# Reshaping a nanobody against a SprT-like protein from Crocinitomicaceae

The surface covered by this nanobody was a largely helical patch on a SprT-like domain-containing protein from Crocinitomicaceae. Aromatic and aliphatic side chains lay across it, interspersed with lysine, arginine and acidic residues. Every structure and every effect on binding described here came from computation, with nothing measured at the bench.

The target sequence, which may be a single domain of the protein, was: MVQFSETLRPFLPSGTEYYVAKFLIEHVVHFKVSKKRSTKLGDYRQPFEGEPHRISVNGDLNQYAFLVTTIHEMAHLTTFDKFGNRVKSHGKEWKAEFADLFQPIVERDILPSDVTMAVNNYLKNAKAASCSDERLYRVLRRYNKNKGILVEHLEMGAIFEIKGRAFQLGKKLRKRYECKDLANGKTYRVLGLAEIDKLREDE

The starting nanobody, 116 residues long, was: EVQLVESGGGLVQAGGSLGLSCSASGLTFRLYSMGWYRQAPGKQREFVARILIGGHSNYADTVKGRFTISRDNAKNTVYLQMNSLKPEDTAVYYCSSEDLFGDEYWGQGTLVTVSS

Modelled complex:
Amino acid sequence: MVQFSETLRPFLPSGTEYYVAKFLIEHVVHFKVSKKRSTKLGDYRQPFEGEPHRISVNGDLNQYAFLVTTIHEMAHLTTFDKFGNRVKSHGKEWKAEFADLFQPIVERDILPSDVTMAVNNYLKNAKAASCSDERLYRVLRRYNKNKGILVEHLEMGAIFEIKGRAFQLGKKLRKRYECKDLANGKTYRVLGLAEIDKLREDE
Amino acid sequence: EVQLVESGGGLVQAGGSLGLSCSASGLTFRLYSMGWYRQAPGKQREFVARILIGGHSNYADTVKGRFTISRDNAKNTVYLQMNSLKPEDTAVYYCSSEDLFGDEYWGQGTLVTVSS
């Protein structure tokens, strides 16, 4: 118990490592800190043909994003234990499990006030079809050591690059921005949360 | 407030059986590991059995094969079935719980007396 919680310490907020370690050990979870994956932040796999519960979480996440992602996957575990495969992956049952797992951490006042507020709002209004609640994710990104610049951070008319292509930022739609591709003149609708590669100085 | 209340203690003849129960309140029961300890007169409290959050059980060597711990998460209750009782099983039996932060909670105990 104590040794495993110390292994998790670099990835988790201080005061949460024992909580996570105890859960993982007592459920006999095979837990892996994964290298960065572009398609997911974490993964849960149910027991199958002698395999235990398996959880993986990207190791490049900041400590608060790591915690939230880990508890997200733990909620899949407890949802499976209680309901099997008979419920939707992110339905009301999963949401209740996530709330029950997170509430003791919130009550201990371990997290920064903005993260606590974001988690509380998520718990009240979680319409989580996925892990991509934009409001919670935006708050968690504040704690990245190497913050990427997002399209929504830019001013109207800014020129930026994504994967070697140059765009000019236009008007905001609901979740997206109109961005003019400077090579072909066409307009694309780009998510405000999309990360840019480079901001051009010659605006 | 977490509260644990034991019941089922009493007088039983050697070789007999007795079932203890512990009712828990003020907690999210399925997220607690539960256990039983006992203390005989003049002795220190000793571990008897534990049932983990994931459902796995552990027993003291002195009770293995005779005692069975179980839990009913729907009733917030943990049980200790004691078979093949011996006079040395005479003790006050305490229910315990432990949350995911490692904080421990205790009941007031129930007396089990095994006569020869």

Residues are numbered sequentially along each chain, without an antibody numbering scheme. The nanobody's CDR1 loop lay against target E97, D100 and L101, and its CDR2 against target E26, H27 and V28. CDR3 reached from target Y19, K22 and F23 across to P104, I105 and R108. A script chose the mutations, and each mutant was built on and compared with the baseline, meaning the best design up to that point.

## 1. L to Y at position 31

The first mutant changed L to Y at position 31 in CDR1, where the leucine had rested against target D100 and L101.

The mutation was predicted to be severely damaging, and the starting design remained the baseline. No reliable binding arrangement emerged, so the tyrosine's contacts were unknown. Its longer ring and polar hydroxyl may have fitted badly where a compact aliphatic side chain had met target L101.

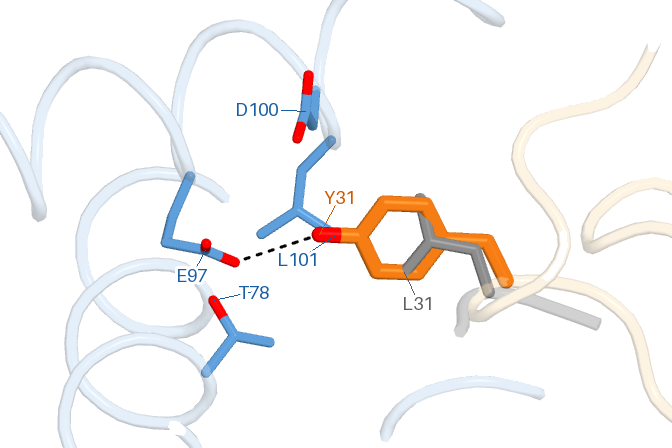
L to Y at position 31 near target T78, E97, D100 and L101, with the old side chain gray, the new one orange and target residues blue. Each close-up shows one of several predicted models, with close polar atoms joined by dashes; the text goes by what most predictions agree on, which may be fewer bonds.

## 2. D to Y at position 99 and D to N at position 103

Two CDR3 aspartates changed together: D to Y at position 99 and D to N at position 103. Binder D99 had only grazed target K22 and R108, whereas D103 had formed a salt bridge with R108.

This mutant was a far poorer predicted binder and was dropped. It could not be placed on the target with confidence. Removing two negative charges near basic residues may have cost attraction, or the tyrosine may have disturbed the loop, but the two mutations could not be judged separately.

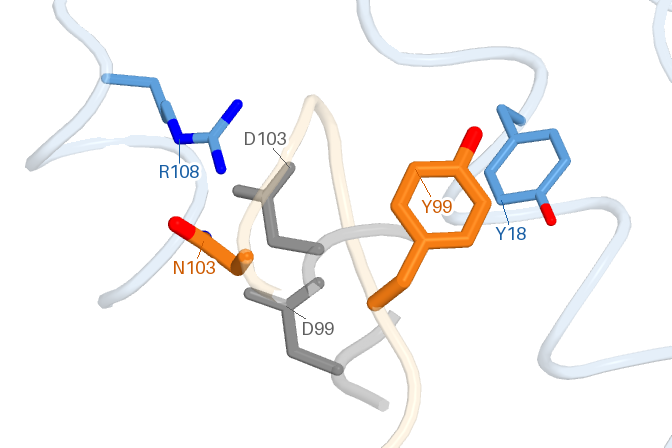
D to Y at position 99 and D to N at position 103, laid onto the earlier design's pose, with target Y18 and R108.

## 3. S to I at position 33 and E to L at position 98

This mutant combined S to I at position 33 in CDR1 with E to L at position 98 in CDR3. The serine had made slight contact with target K22 and E26. The glutamate had lain against K22 and formed a salt bridge with it, while sitting close to the like charge of E26.

Together the mutations were predicted to be highly damaging, and the baseline stood. The modelled complex was too uncertain to read. Placing two hydrophobic side chains beside K22 and E26 plausibly left those charges short of polar partners, though either mutation might have been responsible.

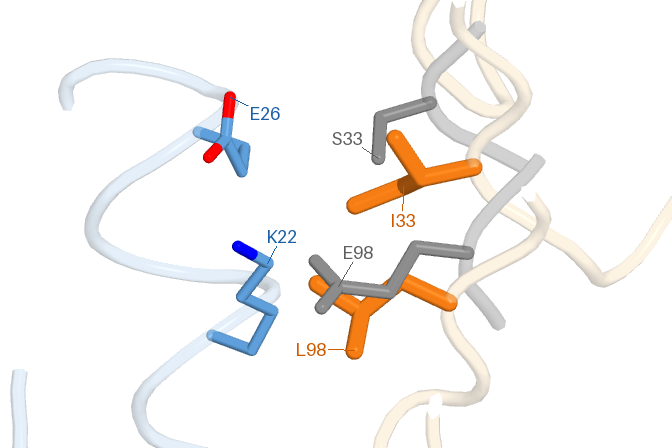
E to L at position 98 and S to I at position 33, with target K22 and E26.

## 4. I to L at position 53

In CDR2, the mutation was I to L at position 53. The isoleucine had touched target E26 and H27, and its backbone had formed a hydrogen bond to E26.

The mutant was a better predicted binder and became the baseline. Leucine kept the same neighbors and the same hydrogen bond, so the contacts alone did not explain the gain. Leucine branches one carbon farther from the backbone than isoleucine, which may have eased the fit.

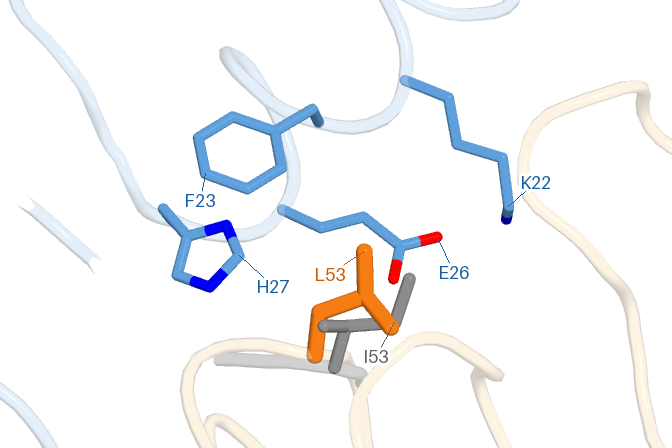
I to L at position 53, with target K22, F23, E26 and H27.

## 5. L to M at position 53 and E to Q at position 98

Next came L to M at position 53, paired with E to Q at position 98. The leucine had lain against target E26 and H27, and the glutamate had been paired with K22, near the negative charge of E26.

The combination was predicted to be advantageous, and both mutations were carried forward. M53 kept the leucine's contacts and backbone hydrogen bond and also reached target K22. Q98 stayed against K22, with a hydrogen bond replacing the salt bridge, while binder S33 lost a hydrogen bond it had made to that lysine in the preceding baseline. Methionine's flexible reach or the removal of repulsion from E26 could have helped, and this mutant alone could not distinguish them.

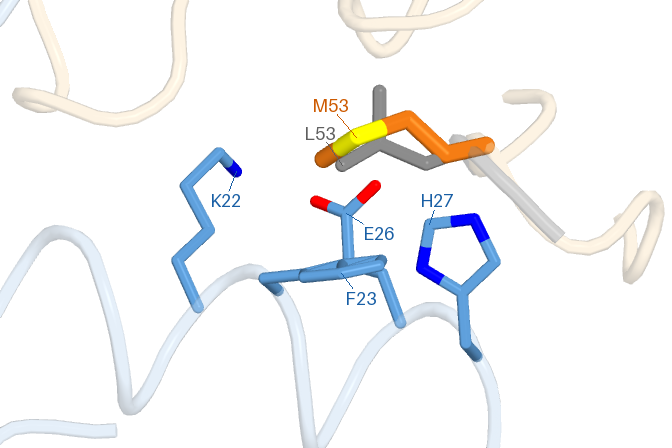
L to M at position 53, with target K22, F23, E26 and H27.

## 6. F to L at position 101

The mutation F to L at position 101 altered a CDR3 residue whose ring had nestled among target Y19, P104, I105 and R108.

A much poorer predicted binder resulted, with no dependable placement on the target, and F101 was kept. Leucine is hydrophobic too, but it probably lacked the broad, flat surface needed to span these residues.

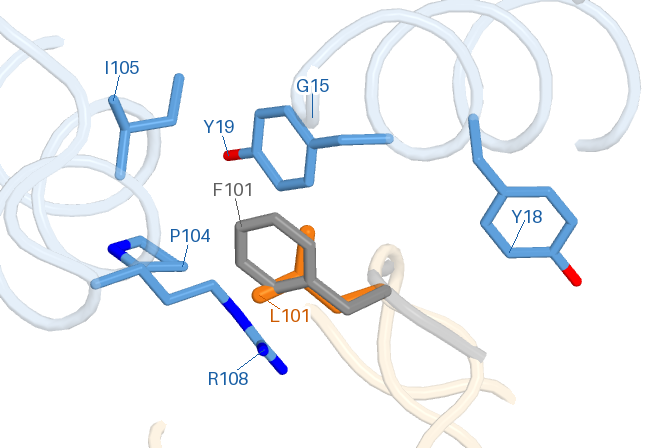
F to L at position 101, with target G15, Y18, Y19, P104, I105 and R108.

## 7. Q to E at position 98

Changing Q to E at position 98 restored the original residue while retaining M53. The glutamine had touched target K22 and formed a hydrogen bond with it.

The reversal was predicted to be tolerated, with essentially no change, so the baseline kept Q98. Glutamate recovered the salt bridge to K22 along with its unfavorable proximity to E26, and the two effects may have roughly cancelled. Since the choice at position 98 made so little difference, the gain in mutant 5 most likely came from methionine.

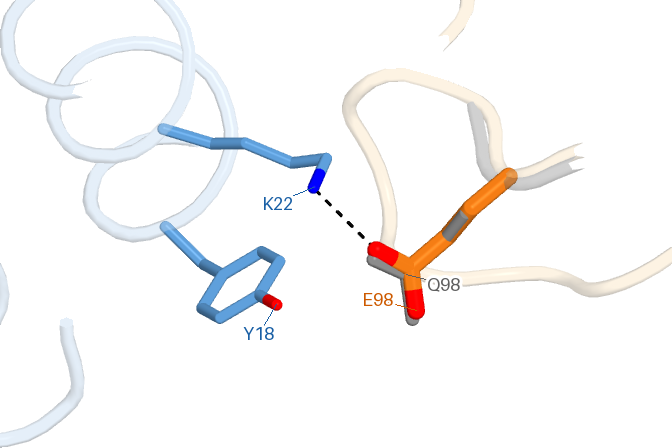
Q to E at position 98, with target Y18 and K22.

## 8. S to R at position 33 and M to H at position 53

Here S to R at position 33 accompanied M to H at position 53. The serine had sat at the fringe of target K22 and E26. The methionine had contacted K22, E26 and H27, with a backbone hydrogen bond to E26.

The pair was predicted to be very damaging, and neither mutation was kept. There was no trustworthy complex to inspect. Arginine could have brought excess bulk and positive charge next to K22, and histidine's rigid ring might have fitted worse than methionine, but neither was tested alone.

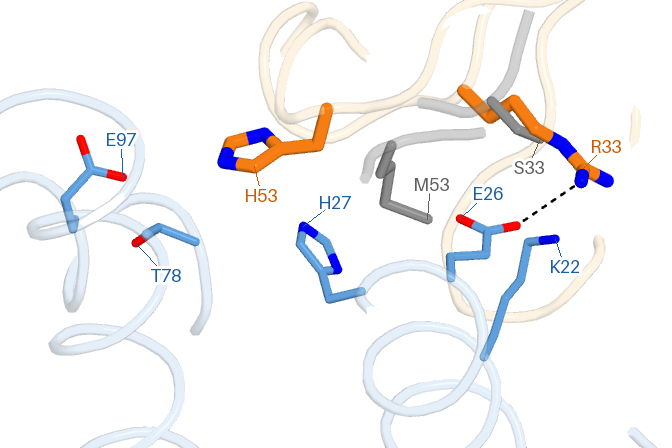
M to H at position 53 and S to R at position 33, with target K22, E26, H27, T78 and E97.

## 9. L to Y at position 100

This CDR3 mutation was L to Y at position 100. The binder's leucine had been tucked against target Y19, K22 and F23.

The mutant was a far poorer predicted binder, leaving the baseline unchanged. Its position on the target was unresolved. The space between the target's aromatic rings and lysine may have matched leucine's shape too closely to accept a long, flat side chain.

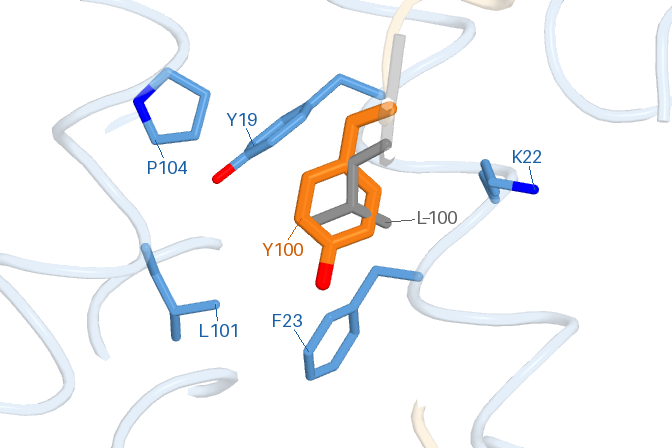
L to Y at position 100, with target Y19, K22, F23, L101 and P104.

## 10. G to R at position 102

Also in CDR3, G to R at position 102 replaced a glycine that had only brushed target Y18.

This was predicted to be strongly damaging, and the glycine stayed. No convincing binding arrangement was found. Glycine allows backbone turns that other residues resist, so arginine may have distorted the loop presenting binder L100 and F101. Its charge may also have been unwelcome near a surface bearing K22 and R108.

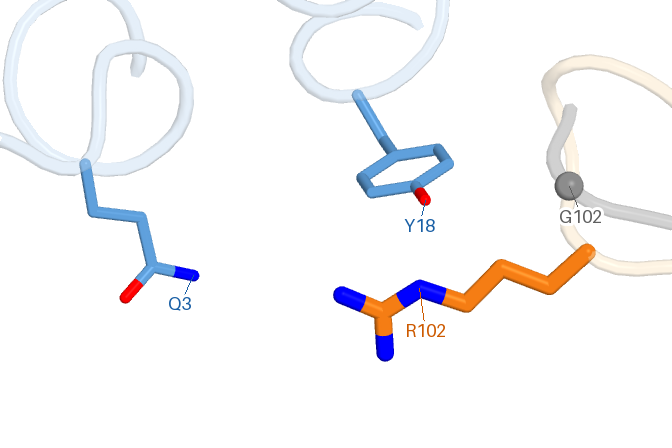
G to R at position 102, with target Q3 and Y18.

## 11. G to H at position 54

In CDR2, G to H at position 54 added a side chain where the glycine's backbone had formed a hydrogen bond with the backbone of target E26.

The mutant was a much poorer predicted binder and was set aside. H54 touched target E26 and V28, and binder F101 gained contact with target I110. The histidine still formed a hydrogen bond to the E26 backbone, but the direct link between the two backbones was gone. That close approach probably depended on glycine, and the added contacts did not compensate.

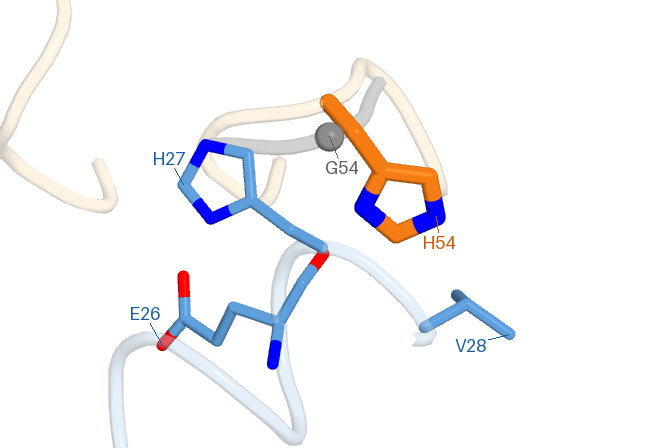
G to H at position 54, with target E26, H27 and V28.

## 12. L to F at position 31 and G to Q at position 54

This mutant carried L to F at position 31 and G to Q at position 54. The leucine had contacted target D100 and L101, and the glycine had supplied the backbone link to E26.

The two were predicted to be severely damaging together, so the baseline held. F31 kept the leucine's partners and added target T78, but binder T28 lost contact with target D100. Q54 leaned on target H27 with no hydrogen bond to E26. Either mutation could have caused the loss, since both positions had fared badly with larger residues before.

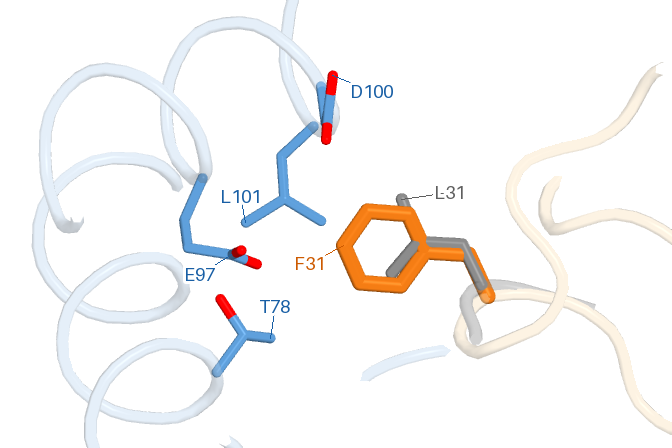
L to F at position 31, with target T78, E97, D100 and L101.

## 13. L to I at position 100

The mutation L to I at position 100 exchanged one isomer for another in CDR3, where the leucine had met target Y19, K22 and F23.

It gave a far poorer predicted binder that could not be reliably positioned, and L100 was retained. Isoleucine matches leucine in size and hydrophobic character but branches nearer the backbone. Taken with the tyrosine mutant, this suggested that the site selected for a particular shape.

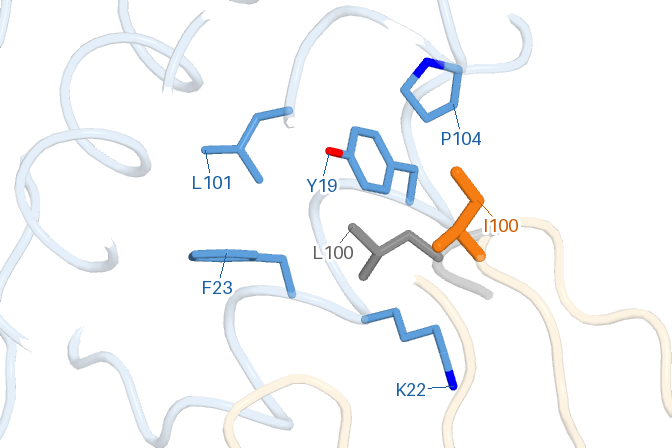
L to I at position 100, with target Y19, K22, F23, L101 and P104.

## 14. R to Y at position 30

In CDR1, the mutation was R to Y at position 30. The arginine had formed salt bridges with target E97 and D100 while lying near the positive charge of target K82.

The change was predicted to be advantageous, and this mutant became the baseline. Y30 settled against target T78, K82 and D100 and formed hydrogen bonds with E97 and D100. A neutral ring with a hydroxyl probably suited this mixed-charge patch because it could engage the acids and cover more surface without repelling the lysine.

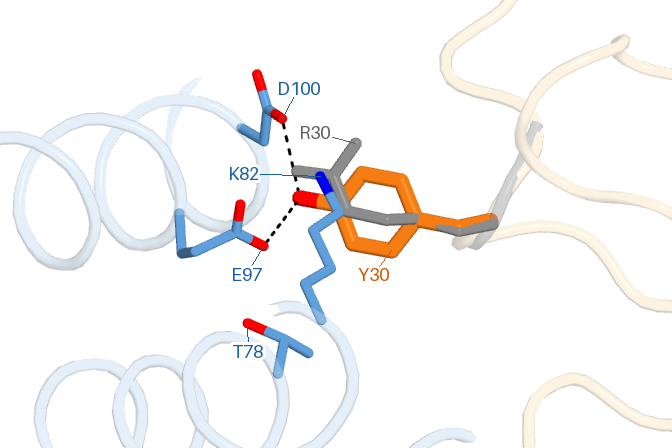
R to Y at position 30, with target T78, K82, E97 and D100.

## 15. G to L at position 54

This mutant changed G to L at position 54 in CDR2, at the glycine whose backbone had bonded to that of target E26.

The mutation was predicted to be highly damaging and was not adopted. The model offered no credible complex. With histidine and leucine each faring badly alone, the likeliest reading was that this spot needed glycine's small size or backbone freedom.

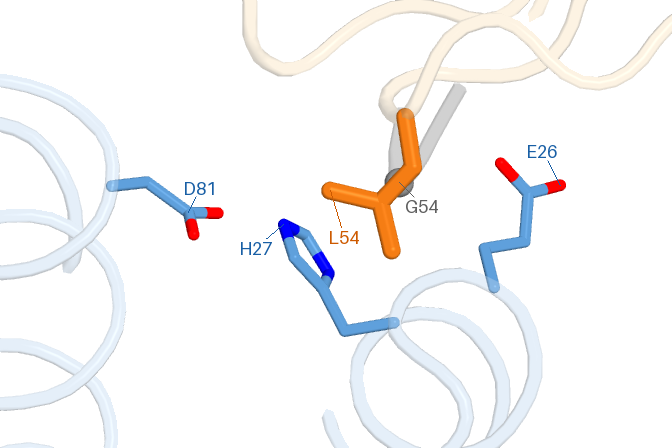
G to L at position 54, with target E26, H27 and D81.

## The resulting design and what the target wants

The best design overall was mutant 14, a far better predicted binder than the starting nanobody, with a confidently modelled interface. It carried R to Y at position 30, I to M at position 53 and E to Q at position 98.

Its sequence was: EVQLVESGGGLVQAGGSLGLSCSASGLTFYLYSMGWYRQAPGKQREFVARILMGGHSNYADTVKGRFTISRDNAKNTVYLQMNSLKPEDTAVYYCSSQDLFGDEYWGQGTLVTVSS

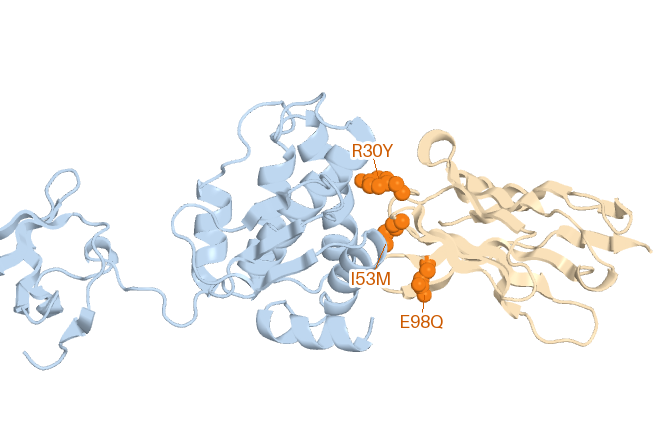
The whole final complex, with the target pale blue, the binder pale orange and the side chains that differ from the start shown as orange spheres.

The predictions favored a closely fitted hydrophobic pair in CDR3: leucine at binder position 100 against target Y19, K22 and F23, and phenylalanine at 101 against target Y19, P104, I105 and R108. Even conservative replacements were costly there. Position 98 accepted either glutamine or glutamate as a polar partner for target K22. Binder D103 retained its salt bridge with target R108, although its contribution was never isolated.

In CDR2, the predictions favored flexible methionine at position 53, reaching target K22, E26 and H27, and glycine at 54 for the backbone link to E26. In CDR1, they favored tyrosine at 30 among the opposing charges of target K82, E97 and D100, and compact leucine at 31 against target L101.

The predictions argued against aromatic rings at binder position 31 and against replacing G54 or G102 with large residues. Bulky residues at 33 and 99 also warranted caution, though they appeared only in double mutants. Above all, they discouraged adding size simply to make more contacts, which did not make up for disturbing a close fit.